A tryptophan on a strand of CutA, a bacterial divalent-cation tolerance protein, is the largest side chain at the site examined here. Around it lie tyrosines, acidic residues and a stretch of helical surface.

Target sequence: MRAHAYAVVLVTAPTGEAERLARLVIERELAACVNLIPGVRSLYRWEGRLCEDAEVVLVIKTRLALVATLCDQLVAAHPYDLPEVIALPIVAGHGPYLQWLGAATVAGAGPDEDGGVPPA

Starting 70-residue minibinder: PPEVDDSEEGQIRRAERAFRVVAKENPEAGRAMRRLIEKDPEEAVKLLIKWARGEINYRELYEEARRALQ

Here is the predicted structure of the unmutated complex.
């Protein structure tokens, strides 16, 4: 199991939305694990003004092959027009944990539940 | 820059993002949703937002779209 086959995806979300986003990616088997880090202060410039928000950071662990689909679905689910969704490769880690991470996720949508729409 | 947009325009933008994902990942649901967008765009927006939020899955999205097209 190669370490570079895995990724961390970082998402910043408003406090009221963070758990929904985390549950979404876990339930859809697009991620193995999500840490929710509360108490984040986000500082940024928007339309010429310095802005500050209280937010939550999601630390999402998944297979690198799933990152594109995961990010697309996160952006679609996110309440912001320009959401922070960024991915970083995992270059090394504890082998048994990474092996569990791979076994806990599925390539693409699940084949028998959401991956195909059966004929009517 | 994060900004919560609950307006009708914001909901339409979110539904459009969701539709692009649906059409790419599940072509059969995408085709049903394309037809529903033409017939009843308000219902299509509701369903796409429900799907995007995780309230319904691809199978449920397809079935609801088919029902709405009848």
């Amino acid at each position: 199991m190669r370490a570079h086959a895995y990724a961390v995806v970082l998402v910043t979300a408003p406090t009221g939305e963070a758990e929904r986003l985390a549950r979404l990616v876990i339930e859809r088997e697009l991620a193995a694990c999500v840490n929710l880090i509360p108490g984040v202060r986000s500082l940024y410039r928007w339309e010429g003004r310095l802005c500050e928000d209280a937010e939550v950071v999601l630390v999402i662990k998944t297979r690198l092959a799933l990152v594109a689909t995961l990010c697309d679905q996160l952006v679609a689910a996110h309440p912001y027009d320009l959401p922070e969704v960024i991915a970083l490769p995992i270059v090394a880690g504890h082998g048994p944990y990474l092996q569990w991470l791979g076994a806990a996720t599925v390539a693409g949508a699940g084949p028998d539940e959401d991956g195909g729409v059966p004929p009517a | 820059p994060p900004e919560v947009d609950d307006s009708e325009e914001g909901q339409i933008r979110r539904a459009e993002r969701a539709f692009r994902v649906v059409a790419k990942e599940n072509p059969e649901a995408g085709r049903a949703m394309r037809r529903l967008i033409e017939k009843d765009p308000e219902e299509a927006v509701k369903l796409l937002i429900k799907w995007a939020r995780g309230e319904i899955n691809y199978r449920e999205l397809y079935e609801e779209a088919r029902r709405a097209l009848q």

All structures and binding effects are computed rather than measured, and may be mistaken. Swaps always refer to the binder, whose starting version has no reliably modelled position on CutA.

## Mutant 1

E28P/I56V lowers predicted affinity and is dropped. Proline enters helix 2, where it could strain the backbone, and a loop isoleucine loses a methyl group. Neither version docks convincingly, so contacts cannot explain the difference.

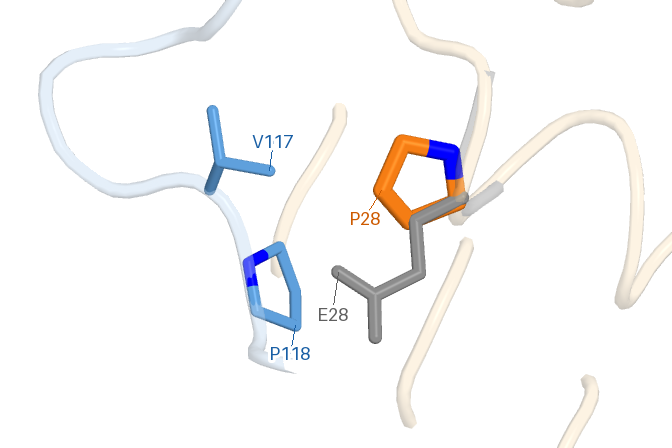
E28P near target V117 and P118, with the old side chain gray, the new one orange and target residues blue. The close-ups each come from a single predicted structure, whose polar contacts are dashed; the text counts only contacts that most of the models share.

## Mutant 2

With P2D/E28R, predicted affinity is also lower than at the start. The swaps add an acid to the N-terminal loop and reverse a charge in helix 2. The binding mode remains undefined, and neither is kept.

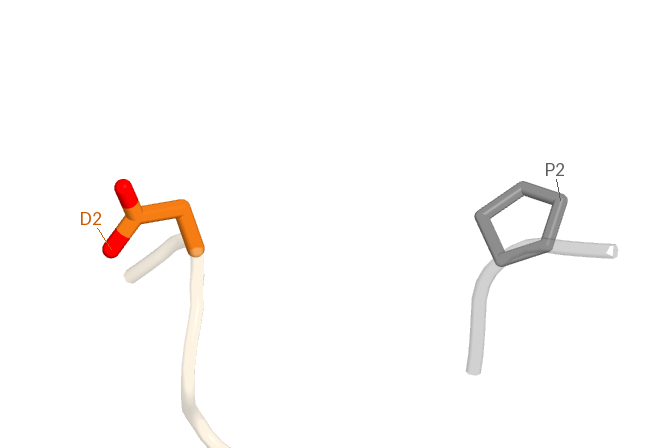
P2D, with the old binder laid onto the new pose and no target residue near enough to draw.

## Mutant 3

E3Q/E25L gives far higher predicted affinity and becomes the best design so far. A defined complex appears. Binder Q3, in the N-terminal loop, rests against target W46 and forms a backbone-to-backbone hydrogen bond with target D81. Binder L25, in helix 1, meets target L30 and T69. Removing a charge near D81 and offering leucine to a nonpolar patch could both help, but their effects are not separated.

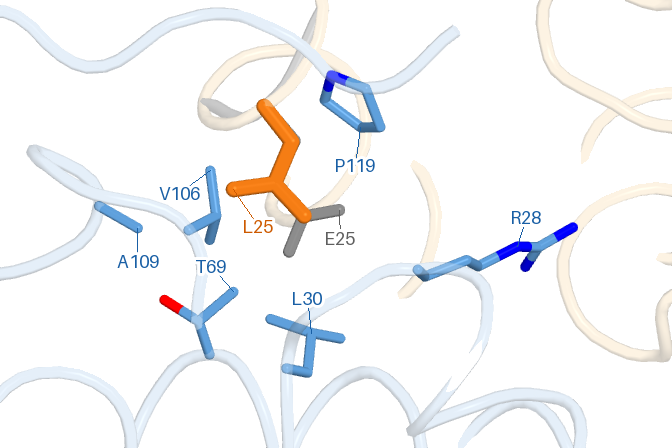
E25L near target L30, T69 and V106, with the old binder laid onto the new pose.

## Mutant 4

Predicted affinity falls sharply with P2D/R20E/P27V, which is discarded. The model can no longer place the binder reliably. Previously, binder P2 lay against target Y44, D53 and Y80, and binder R20 in helix 1 formed a salt bridge with target D72. Both new acids would face acidic partners, suggesting repulsion. Binder P27, in helix 2, had no consistent target contact.

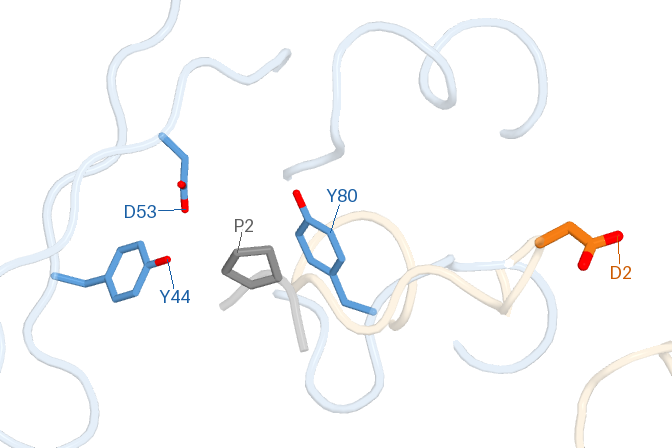
P2D beside target Y44, D53 and Y80, with the mutant laid onto the earlier design's pose.

## Mutant 5

A52W alone makes predicted affinity much lower and is not retained. Binder A52, in helix 3, sits against target A76 and hydrogen-bonds through its backbone to target Q73. With tryptophan the defined complex disappears, probably because the helices approach too closely to admit an indole ring.

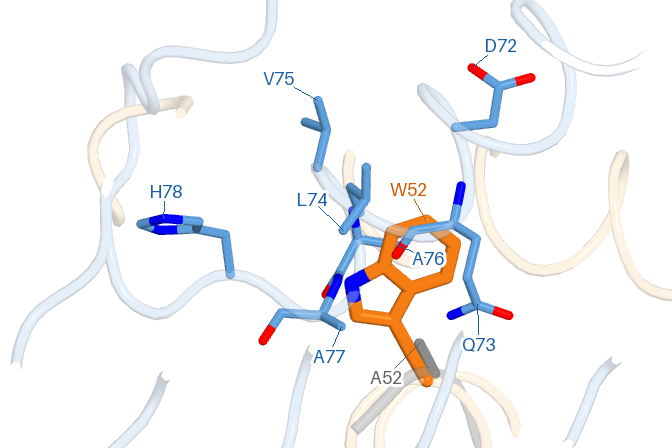
A52W near target Q73, A76 and A77, with the mutant laid onto the earlier design's pose.

## Mutant 6

P2K raises predicted affinity and is carried forward. Like proline, the lysine lies against target Y44 and Y80, but it adds salt bridges to target D53 and E55. A hydrocarbon stem with a positive tip seems suited to tyrosines bordered by acids. The gain comes even though binder Q3 leaves target W46 and binder R13 loses its salt bridge with target D81.

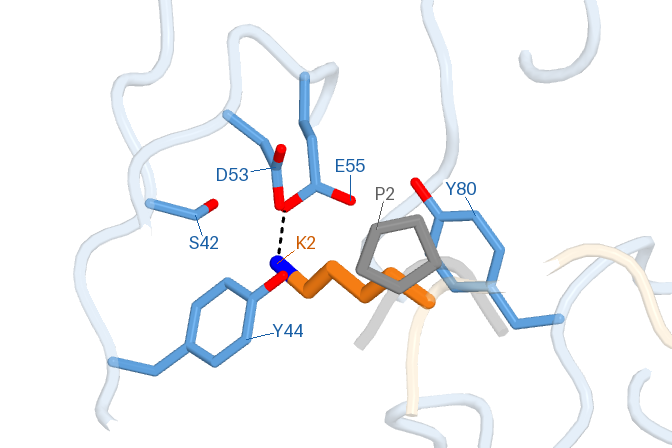
P2K among target Y44, D53, E55 and Y80.

## Mutant 7

For P1E/R14H/A52V, predicted affinity is far lower, so the best design so far stands. The terminal proline lay against target Y44, W46 and L82, whereas glutamate finds no stable partner. Binder R14, in helix 1, donated hydrogen bonds to the target backbone at V75, A76, H78, P79 and Y80, while the shorter histidine only grazes A76 and H78. Valine at binder position 52 touches target A76 and A77 but loses the bond to Q73. The binder's R17 salt bridge to target D72 and I56 backbone bond to target R28 also go. Any of the swaps could contribute.

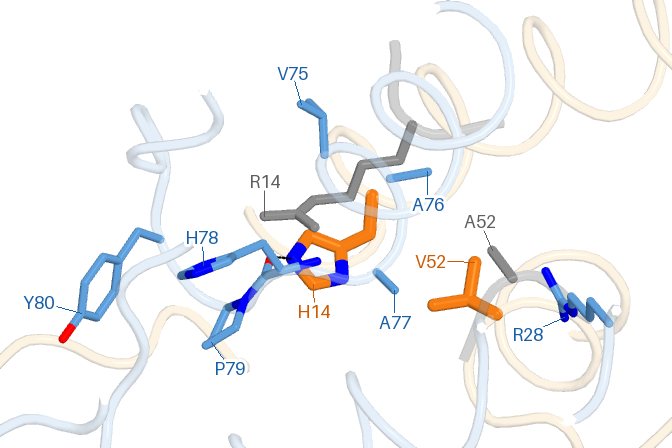
R14H and A52V with target R28 and the segment from V75 to Y80.

## Mutant 8

K2L/R53Q results in lower predicted affinity and is set aside. Leucine retains only target Y80, giving up Y44 and the salt bridges to D53 and E55. In helix 3, glutamine keeps the backbone bond to target R20 and adds a side-chain hydrogen bond to it. Binder R14 also loses its bonds to target V75 and A76. The missing charge at position 2 is a plausible cause, though not isolated.

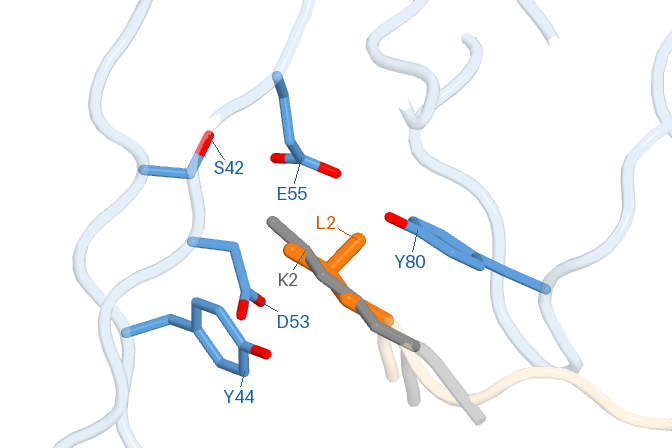
K2L beside target Y44, D53, E55 and Y80.

## Mutant 9

Predicted affinity rises with D5A/R14K/W51Y, and the mutant becomes the best design so far. Alanine in the N-terminal loop preserves the backbone bond to target P79 and the contact with target D81, while removing a negative charge beside that aspartate. Lysine still bonds to the target backbone at V75, H78 and Y80, though no longer at A76 or P79. Tyrosine in helix 3 keeps both packing and a backbone bond with target R28 but no longer touches Q73.

Binder R13 regains its salt bridge with target D81, and binder K24 meets target T69. Relief of repulsion near D81 may explain the gain, but no swap can be credited alone.

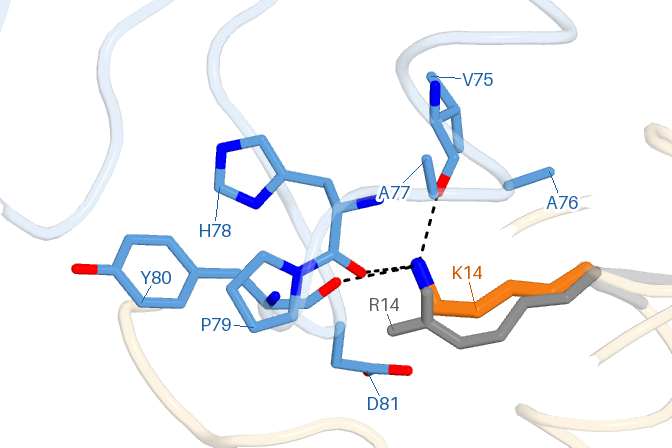
R14K beside the target segment from V75 to D81.

## Mutant 10

R17I/V21L/R53H brings a large drop in predicted affinity and is abandoned. In helix 1, isoleucine contacts target D72, V75 and A76 but cannot replace arginine's salt bridge to D72. Leucine touches the same target residues as valine: T69, D72 and Q73. Histidine lies against target A77, removing a charge near target R20 but also the backbone bond to it. Binder L25 shifts from target L30 to T69. The lost polar bonds may outweigh the added packing.

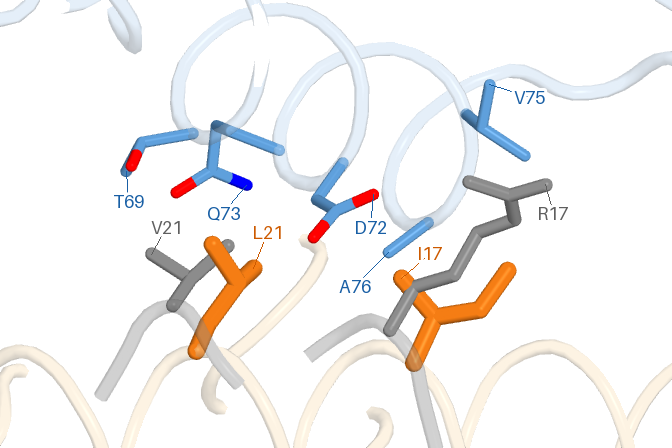
V21L and R17I against target T69, D72, Q73, V75 and A76.

## Mutant 11

Q3R leaves predicted affinity essentially unchanged, so glutamine stays. Both residues bond to target D81 from backbone to backbone, which may explain why the side chain matters little here.

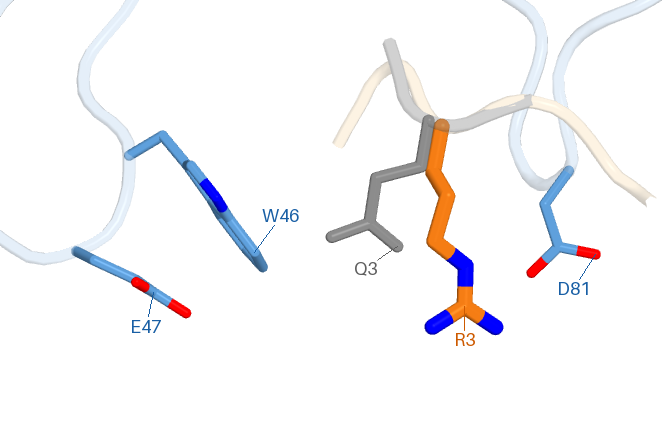
Q3R near target W46, E47 and D81.

## Mutant 12

With K2R, predicted affinity is about the same, and lysine is retained. In the best design so far, lysine lies against target Y44 and Y80 and pairs with E55. Arginine keeps these and adds salt bridges to target D53 and E84, while binder K24 leaves target T69. Either long cation appears sufficient.

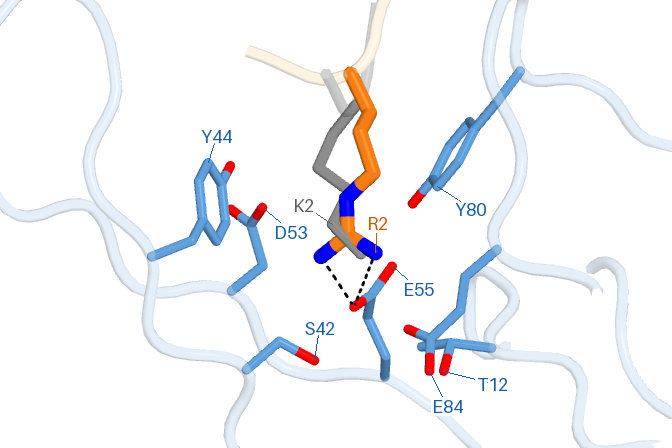
K2R among target Y44, D53, E55, Y80 and E84.

## Mutant 13

R17I/Y51F has lower predicted affinity and is not adopted. Isoleucine again forfeits the salt bridge to target D72, and here trades contact with V75 for A76. Phenylalanine preserves tyrosine's interactions with target R28, while binder L25 replaces K24 against target T69. The lost salt bridge is the likelier cause, although R17I is not tested alone.

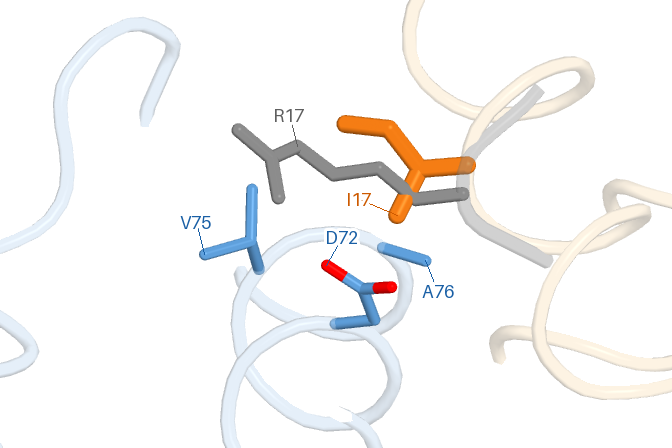
R17I beside target D72, V75 and A76.

## Mutant 14

A5G/L25K/R53Y lowers predicted affinity steeply and is dropped. No dependable binding mode remains. Glycine may loosen the loop bonded to target P79, lysine puts a charge against nonpolar target L30, and tyrosine brings a ring to the position bonded to target R20. Their contributions cannot be separated.

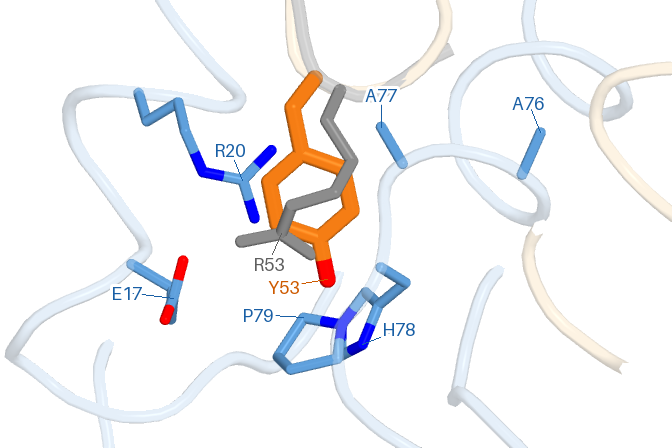
R53Y near target E17, R20, A76 and A77.

## Mutant 15

After the single swap V21S, predicted affinity is far lower, so valine stays. Valine covers target T69, D72 and Q73, whereas serine reaches only Q73, hydrogen-bonding to it. Binder R17 loses packing against target D72, K24 leaves target T69, and A52 loses its bond to target Q73. New contacts, including a bond from binder Y51 to target Q73, do not compensate, suggesting that nonpolar bulk here seats helix 1.

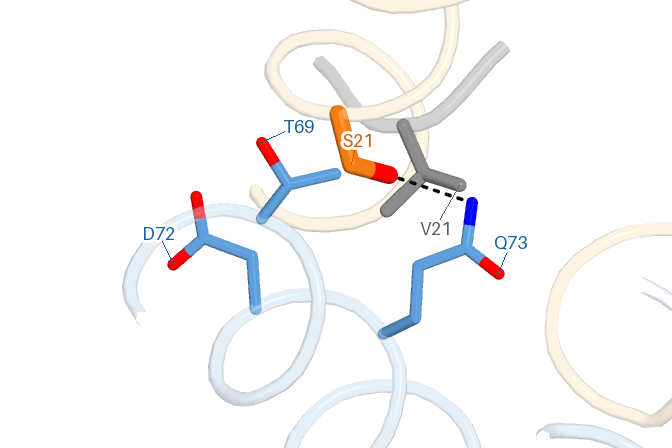
V21S against target T69, D72 and Q73.

## Mutant 16

N57D makes no appreciable difference to predicted affinity and is not kept. Either residue in this binder loop only brushes target R28, apparently too lightly for the charge to help. Binder R13 loses its salt bridge with target D81 without evident cost.

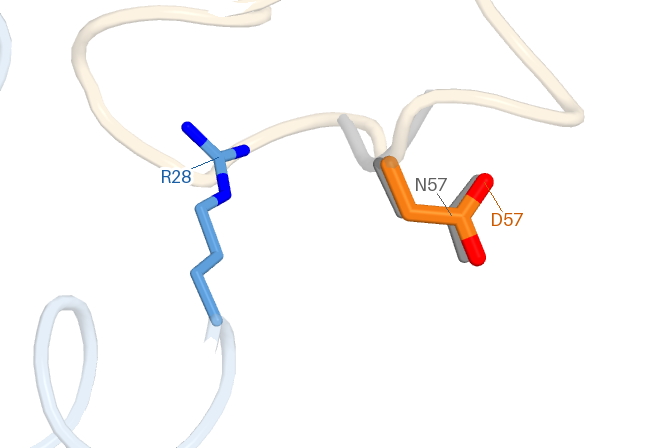
N57D near target R28.

## What the predictions favor

The best design overall is mutant 9, carrying P2K/E3Q/D5A/R14K/E25L/W51Y. Its predicted affinity is far higher than the start's, and its interface is confidently modelled.

Final sequence: PKQVADSEEGQIRKAERAFRVVAKLNPEAGRAMRRLIEKDPEEAVKLLIKYARGEINYRELYEEARRALQ

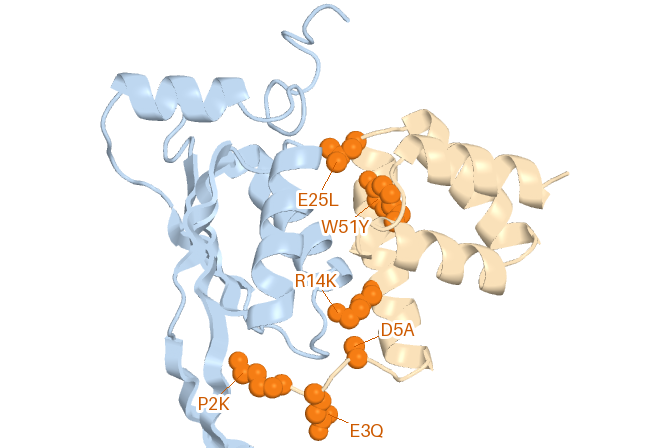
The final complex, with the target pale blue, the binder pale orange and side chains that differ from the start as orange spheres.

In the binder's N-terminal loop, the predictions favor lysine or arginine at position 2, against target Y44, Y80 and E55. P1 rests on target W46, while positions 3 and 5 bond through the backbone to target D81 and P79.

Along helix 1, the favored pattern is a long cation at 14 for the target backbone around H78, arginines at 17 and 20 for target D72, valine at 21 against target T69 and Q73, and leucine at 25 for target L30. In helix 3, it is an aromatic ring at 51 against target R28, alanine at 52 against target A76, and a preserved backbone bond from 53 to target R20.

The clearest things to avoid, each tested alone, are a bulky side chain at 52 and a small polar one at 21. Evidence from combined swaps also argues against acids facing the target's acidic residues, a charge at 25, and giving up the salt bridge at 17.